# Side-chain swaps in a minibinder against an Enterococcus DUF1934 protein

The site on this Enterococcus DUF1934 domain-containing protein posed a mixed chemical problem: its strands and loops presented aromatic and aliphatic side chains alongside acidic ones. A binder had to cover nonpolar surface while leaving charged groups paired or exposed to water.

Target sequence: MSLKNGMNVNIFLKTKVIQGEAIEEFLFELVGQVVRVGHHLYIRYQEPQEDGVTFVPVTVKISPDESVQLTRVTDSRLRFKFQYQEMTDTKYPTPYGSMFFQVYTKDLHVSLTDYPTAGKIRVQYDLLMANERIGEYELYLEFTS

Starting binder, with 63 residues and three helices: MKERFKISREEFRRYLRRLFRAIQSGKEKEVLREFFAMLRRLAENGDDEVIAEAAKKFLEEEQ

Predicted structure:
């Protein structure tokens, strides 16, 4: 099954990062695409990086069970699966060995409409590495056609 | 005498946060190399047993 370019959408993306006592917020207004493949909805965009020339492809997959998968593609592939109030494991392969992340999804809300094509995704999660909770994260993504 | 590799839990967490930030932006090559070198030192000679055990698990699951 091949994914086609989907409908163009405007994306508002807000991430909040709480690491120790540091709090950071990042805001993006982007153009991306939404496509439905089977019972899954895919939202795709290119996230600009601080260097002003690099973009990271991101795919958000929404499943019928309301789980959300976020994939960031750089030198490797970082994939988080968010499932309401569940811990999920993520393996990130590198040339030096694999890294293991754990994601605990504290809160997850998904709201989708067809006419007009629009949606809102909100995720609150903790990230753990090497048995250490390294931070708390919030992701808010809104798309509109 | 065998010297222990010392790192506080907060220093370790700070390093992990730095690493994750680098991974998100795709600029992690040097930080990753250093990270795995540190994991080996922690697994072999770390003074914090919780951190040393975590390091051993990372290294074992990918060997």
């Amino acid at each position: 099954m091949s994914l086609k370019n989907g409908m163009n959408v405007n994306i508002f993306l807000k991430t909040k990062v709480i690491q120790g006592e540091a709090i950071e917020e990042f805001l993006f207004e982007l153009v991306g695409q939404v496509v439905r493949v089977g019972h899954h909805l895919y939202i795709r965009y290119q996230e600009p990086q601080e260097d002003g020339v690099t973009f990271v492809p991101v795919t958000v997959k929404i499943s019928p069970d309301e789980s959300v998968q976020l994939t960031r593609v750089t030198d490797s592939r970082l994939r988080f699966k968010f499932q309401y109030q569940e811990m999920t494991d993520t393996k990130y392969p590198t040339p030096y060995g694999s890294m293991f992340f754990q994601v605990y999804t504290k809160d997850l809300h998904v709201s989708l409409t067809d006419y007009p094509t629009a949606g809102k995704i909100r995720v609150q999660y903790d990230l753990l590495m090497a048995n250490e909770r390294i931070g708390e994260y919030e992701l808010y993504l809104e798309f509109t056609s | 005498m065998k010297e222990r590799f010392k790192i506080s839990r907060e220093e370790f967490r700070r390093y992990l946060r730095r690493l994750f930030r680098a991974i998100q932006s795709g600029k992690e090559k040097e930080v990753l190399r250093e990270f795995f070198a540190m994991l080996r030192r922690l697994a072999e000679n770390g003074d914090d047993e919780v951190i040393a055990e975590a390091a051993k698990k990372f290294l074992e699951e990918e060997q």

All structures and binding effects described here were computed, and none was measured in a laboratory. Each round modified the parent, the best design up to that point.

## Round 1: R to Y at position 13, L to Y at position 32

For binding to the target, this pair was predicted to be detrimental. Binder R13 had formed a salt bridge with target E132, while L32 lay against target T94, Y96 and M99. The variant could not be placed reliably, so its contacts offered no explanation, and the parent was kept.

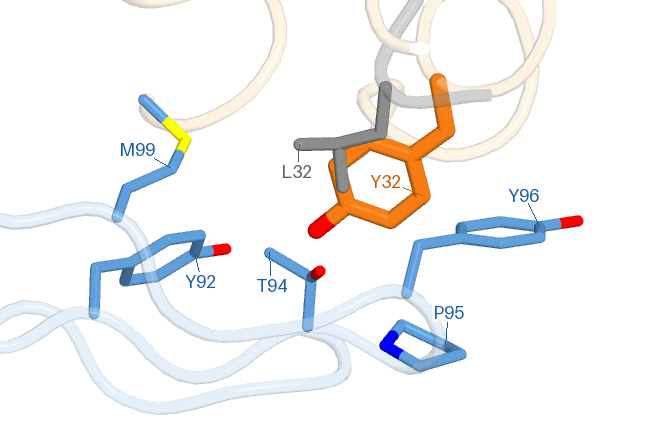
L to Y at position 32 near target T94, Y96 and M99, with the old side chain gray, the new one orange and target residues blue. Throughout, dashed lines are the polar contacts of just the one model drawn; only those that persist from model to model count as bonds in the text.

## Round 2: L to Y at position 32, E to I at position 61

Relative to the parent, these swaps gave a roughly equivalent predicted binder and were dropped. Binder Y32 kept target T94 and Y96 but exchanged M99 for P95. Position 61 left target F100 and only grazed G97.

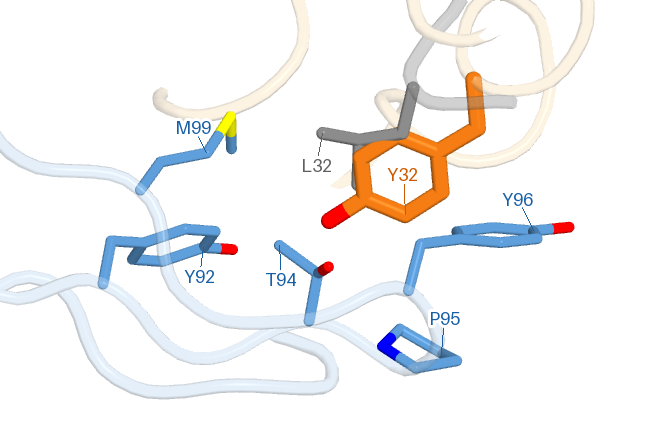
L to Y at position 32, with target T94, P95, Y96 and M99.

## Round 3: L to V at position 19, E to A at position 62

This mutant looked like an improvement in predicted binding and became the parent. Position 19, in helix 1, shifted from target M99 to M129. In the binder's tail, A62 stayed against target G97 and gained a backbone-to-backbone hydrogen bond with S98. Either swap could have supplied the benefit.

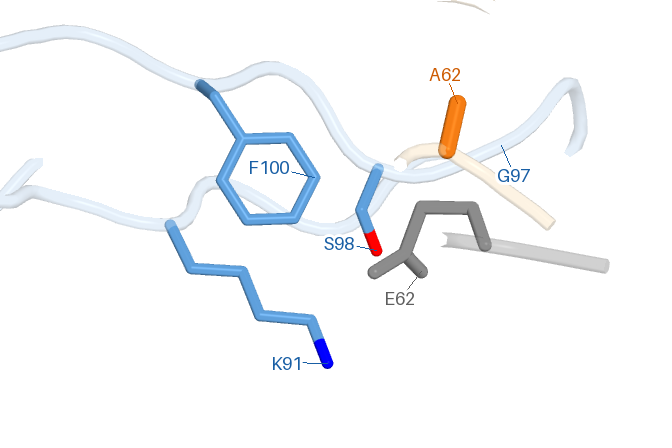
E to A at position 62, with target G97 and S98.

## Round 4: R to N at position 17, A to S at position 62

This variant was expected to bind about as well as the parent. Binder N17 kept the hydrogen bond to the target I134 backbone and added one to Y137, but lost packing against I134. Binder S62 added contact with target S98. Neither swap was retained.

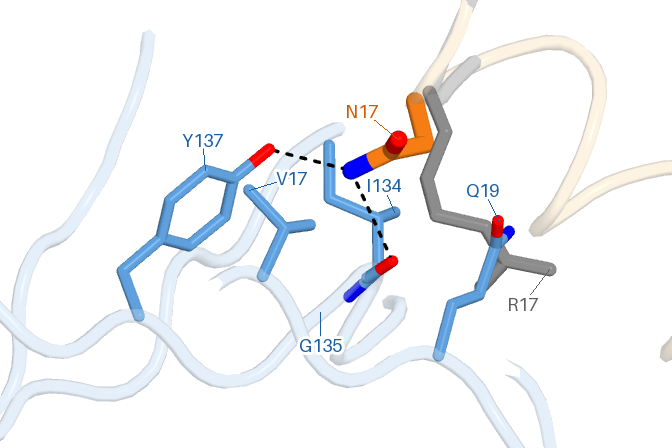
R to N at position 17, with target Q19, I134 and Y137.

## Round 5: R to K at position 13, F to L at position 58

In a word, the predicted effect was neutral, and the parent stood. Binder K13 preserved the positive charge and the salt bridge to target E132. In helix 3, the smaller L58 held target A130 but no longer reached M99 or F100.

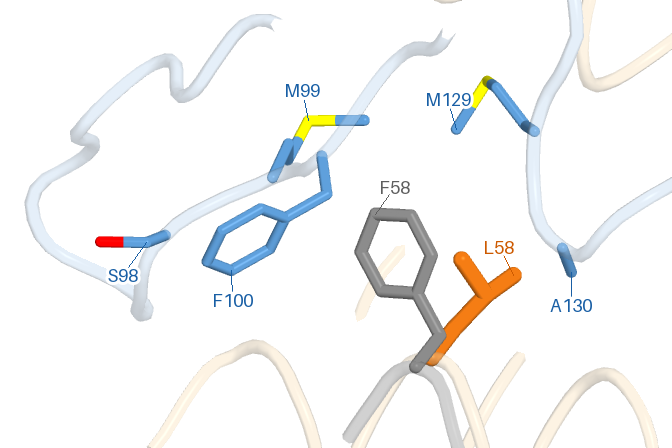
F to L at position 58, with target M99, F100 and A130.

## Round 6: F to D at position 20, G to S at position 26

The prediction flagged a possible affinity loss, and both swaps were discarded. Binder F20 had nestled among target L78, F80, F101, L127 and Y137, whereas D20 only touched I134 and hydrogen-bonded to Y137. Placing a carboxylate in this nonpolar pocket probably cost more than the new hydrogen bond from binder S26 to target D75 returned.

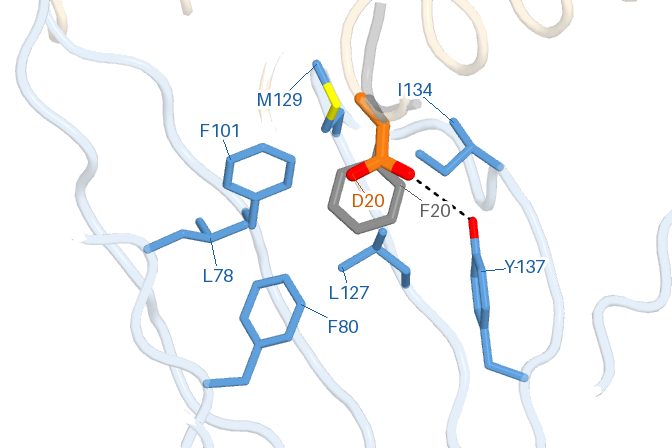
F to D at position 20, with target F80, F101, L127 and Y137.

## Round 7: F to Y at position 20, A to V at position 54

These swaps were predicted to benefit binding and were carried forward. Binder Y20 kept most of the ring's contacts and added a hydrogen bond to target Y125, suggesting that the pocket could satisfy a hydroxyl. In helix 3, V54 rested against target A130, which alanine had only brushed. The two contributions were not separated.

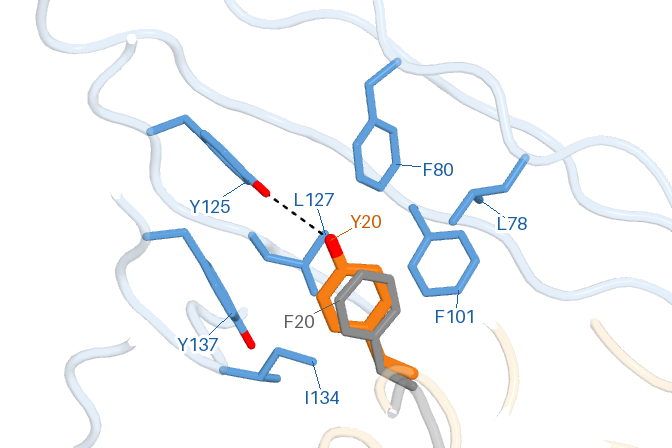
F to Y at position 20, with target F80, F101, Y125 and Y137.

## Round 8: R to E at position 13, R to K at position 33

Compared with the parent, this pair made a poorer predicted binder and was dropped. Binder E13 put a negative charge beside target E132, which lost its salt bridges to both binder positions 9 and 13. Since K33 still contacted target Y96, repulsion was the likelier cause.

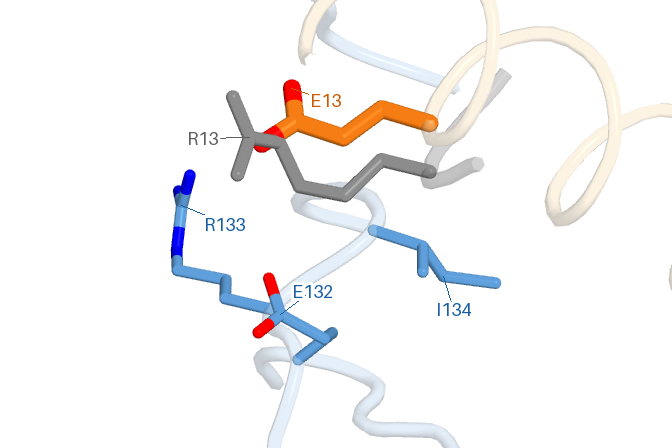
R to E at position 13, with target E132 and I134.

## Round 9: K to R at position 27, F to V at position 35

This mutant looked like a large step backward in predicted binding and was discarded. Binder loop residue K27 had paired with target D51, and F35 in helix 2 had covered target M99. Neither replacement held a stable contact, although arginine kept the charge. Either loss could have dominated.

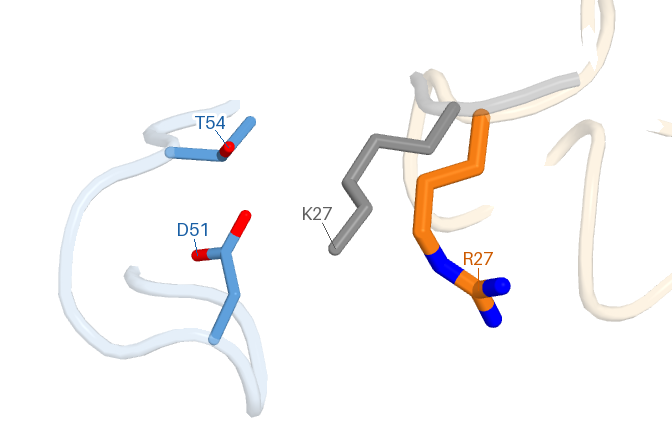
K to R at position 27, with target D51 and T54.

## Round 10: L to E at position 59

The swap was expected to leave the design less able to bind and was not kept. Binder L59 had only skimmed target Y96, and E59 made no lasting contact, so the interface explained little. The charge may have disturbed the packing of helix 3 within the binder.

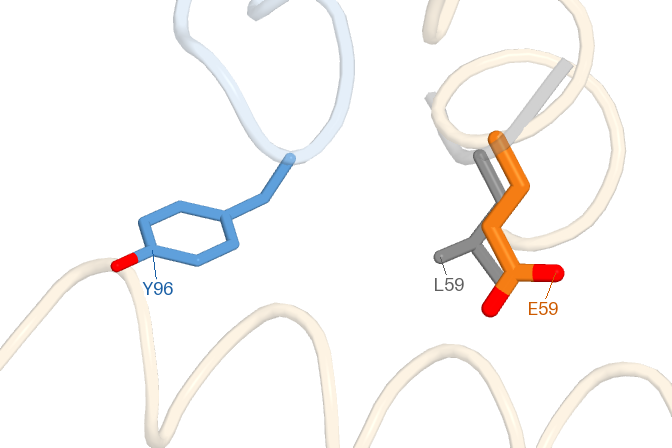
L to E at position 59, with target Y96.

## Round 11: F to Y at position 36

Put briefly, predicted binding was worse, and phenylalanine stayed. From helix 2, F36 had spanned target Y96, G97, S98 and M99, but Y36 reached only Y96. The added hydroxyl perhaps lacked room or a polar partner along this stretch.

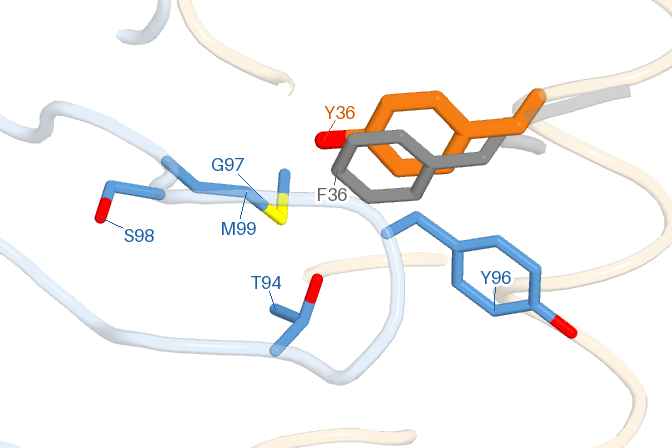
F to Y at position 36, with target Y96 through M99.

## Round 12: E to K at position 61

The prediction indicated little apparent change in affinity, and the parent remained. Binder K61 gave up a salt bridge with target K91 and packing against S98 and F100. These contacts at the end of helix 3 seemed dispensable.

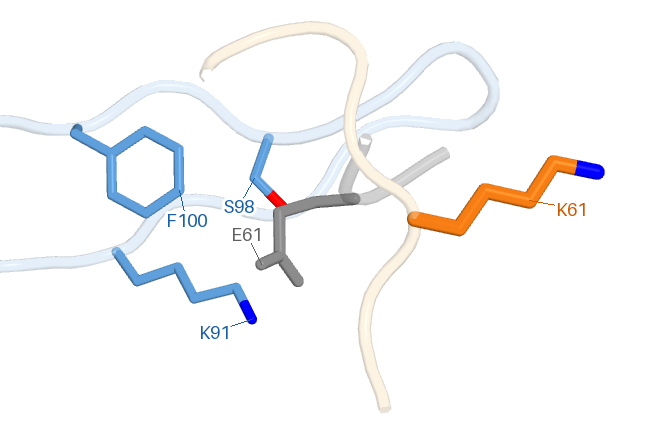
E to K at position 61, with target K91, S98 and F100.

## Round 13: R to I at position 17, A to W at position 62

For binding, this pair was computed to be about neutral and was not adopted. Binder I17 still leaned on target I134 but lost the hydrogen bond to its backbone and the Q19 contact. Despite its size, binder W62 found no consistent partner.

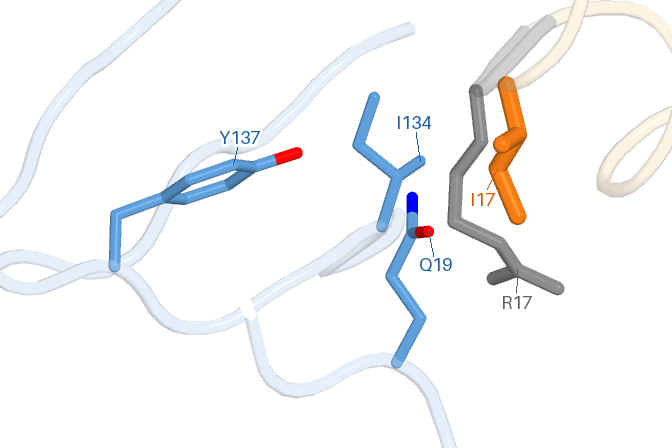
R to I at position 17, with target Q19 and I134.

## Round 14: Q to W at position 24

Against the parent, the swap yielded a comparable predicted binder and was set aside. From helix 1, W24 preserved the backbone hydrogen bond and packing with target R72 and also reached L70 and L78. Loss of the salt bridge from binder R9 to target E132 may have offset this wider coverage.

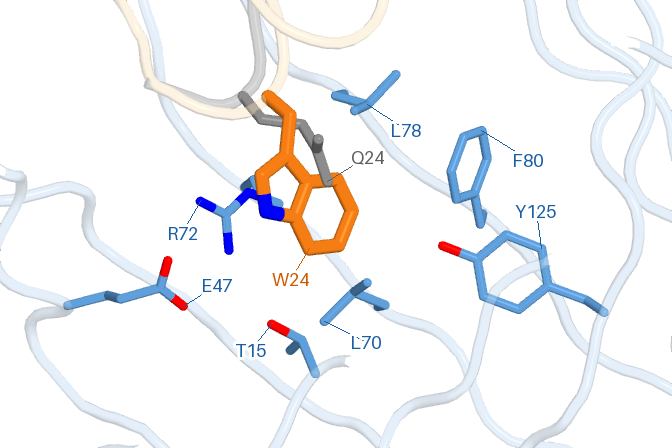
Q to W at position 24, with target L70, R72 and L78.

## Round 15: F to T at position 58, Q to M at position 63

The mutant appeared to be a setback for modelled binding and was dropped. Binder F58 had contacted target M99, F100 and M129 and shared a backbone hydrogen bond with S98, while T58 merely grazed A130. Position 63 had no stable target contact in either form, so the small, polar threonine was the likelier cause.

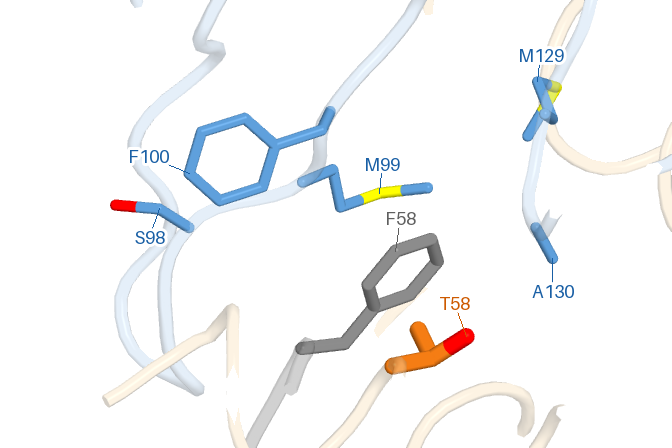
F to T at position 58, with target S98, M99, F100 and M129.

## Round 16: R to P at position 13, L to R at position 32

This variant was predicted to bind less well and was not retained. Binder P13 lost the salt bridge to target E132 and may have distorted helix 1, since proline lacks a backbone amide hydrogen. Binder R32 kept target T94 and Y96 and gained a salt bridge with D75, without rescuing the pair.

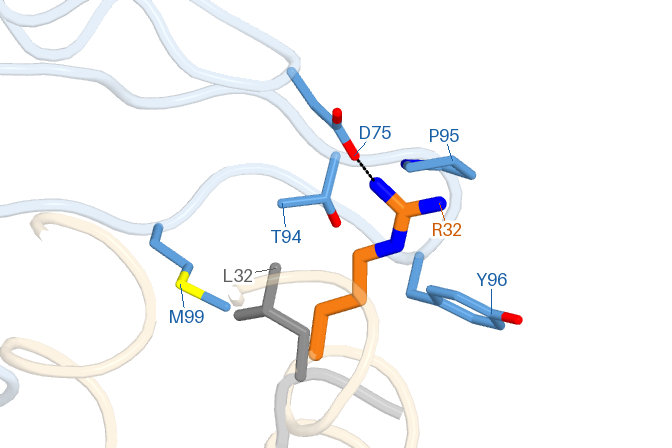
L to R at position 32, with target D75, T94 and Y96.

## Round 17: Y to V at position 20

In short, computed binding was worse, and tyrosine stayed. Binder V20 touched target F101, L127 and I134 but lost F80, Y137 and the Y125 hydrogen bond. Although nonpolar, valine was probably too short to fill the pocket.

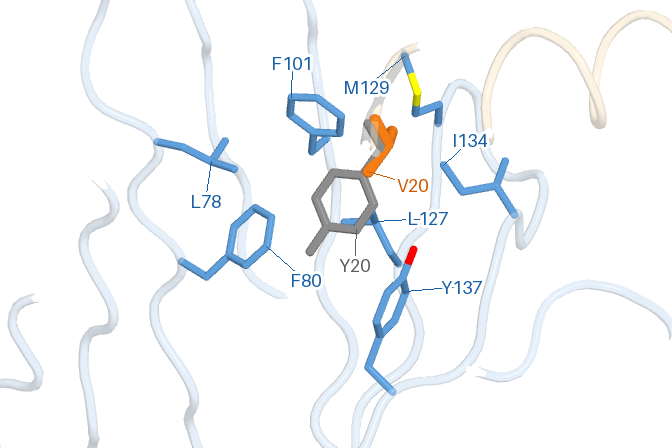
Y to V at position 20, with target F80, F101, L127 and Y137.

## Round 18: L to Y at position 16

The prediction flagged a possible affinity gain, and this variant became the parent. Binder Y16 kept leucine's contacts with target M129 and I134, extended to M99 and F101, and hydrogen-bonded to the F100 backbone. The longer side chain plausibly helped by covering more nonpolar surface while finding a partner for its hydroxyl.

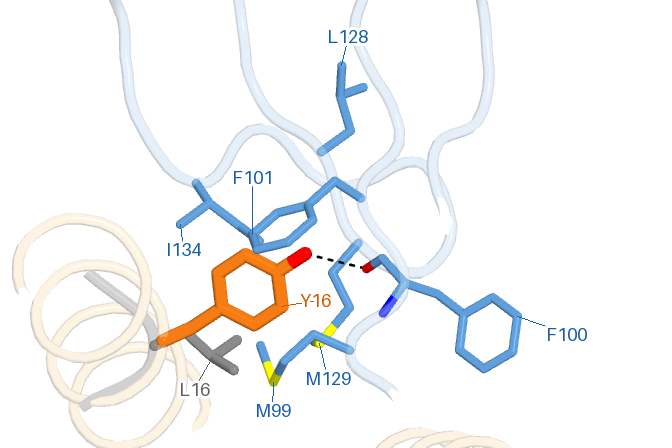
L to Y at position 16, with target M99, F100, F101 and M129.

## Round 19: Y to G at position 20

This swap was predicted to be severely detrimental to binding and was discarded. Glycine removed the side chain that had engaged target L78, F80, F101, Y125, L127 and Y137. No reliable bound arrangement emerged, consistent with binder Y20 acting as an anchor.

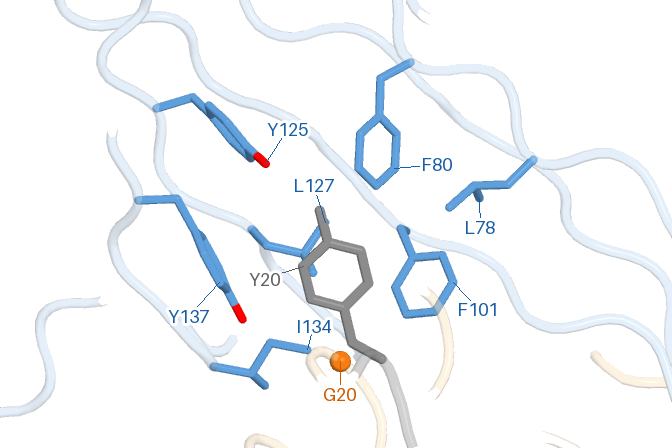
Y to G at position 20, with target F80, F101, Y125 and Y137.

## The final design and the target's preferences

The best design came from round 18 and carried Y16, V19, Y20, V54 and A62. Its predicted binding was far better than that of the start, and its interface was modelled with confidence.

Final sequence: MKERFKISREEFRRYYRRVYRAIQSGKEKEVLREFFAMLRRLAENGDDEVIAEVAKKFLEEAQ

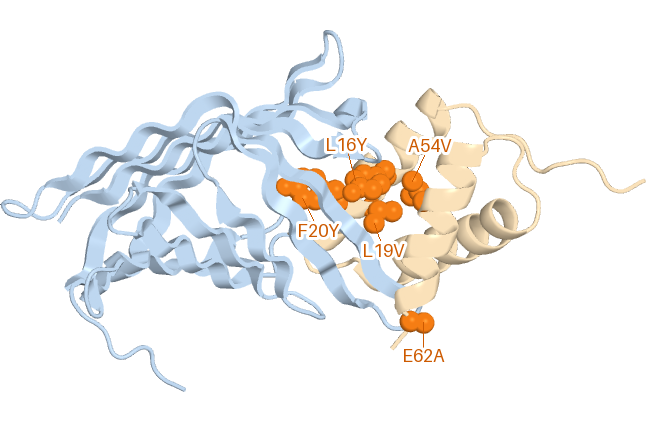
The final complex, with the target pale blue, the binder pale orange and side chains that differ from the start as orange spheres.

The predictions favored two tyrosines on helix 1, each combining ring packing with a hydrogen bond: Y20 in the pocket beside target Y125, and Y16 against target M99 through F101. They also favored a positive side chain at binder position 13, facing target E132.

Around target Y96 through F100, the preference was for nonpolar binder residues, with phenylalanine at 36 and probably phenylalanine or leucine at 58. Binder K27 and F35 appeared worth preserving, although they were changed only together, while positions 17, 24 and 61 tolerated different chemistry. The predictions disfavored small or acidic residues at 20, tyrosine at 36 and glutamate at 59, and paired swaps argued against glutamate or proline at 13 and threonine at 58.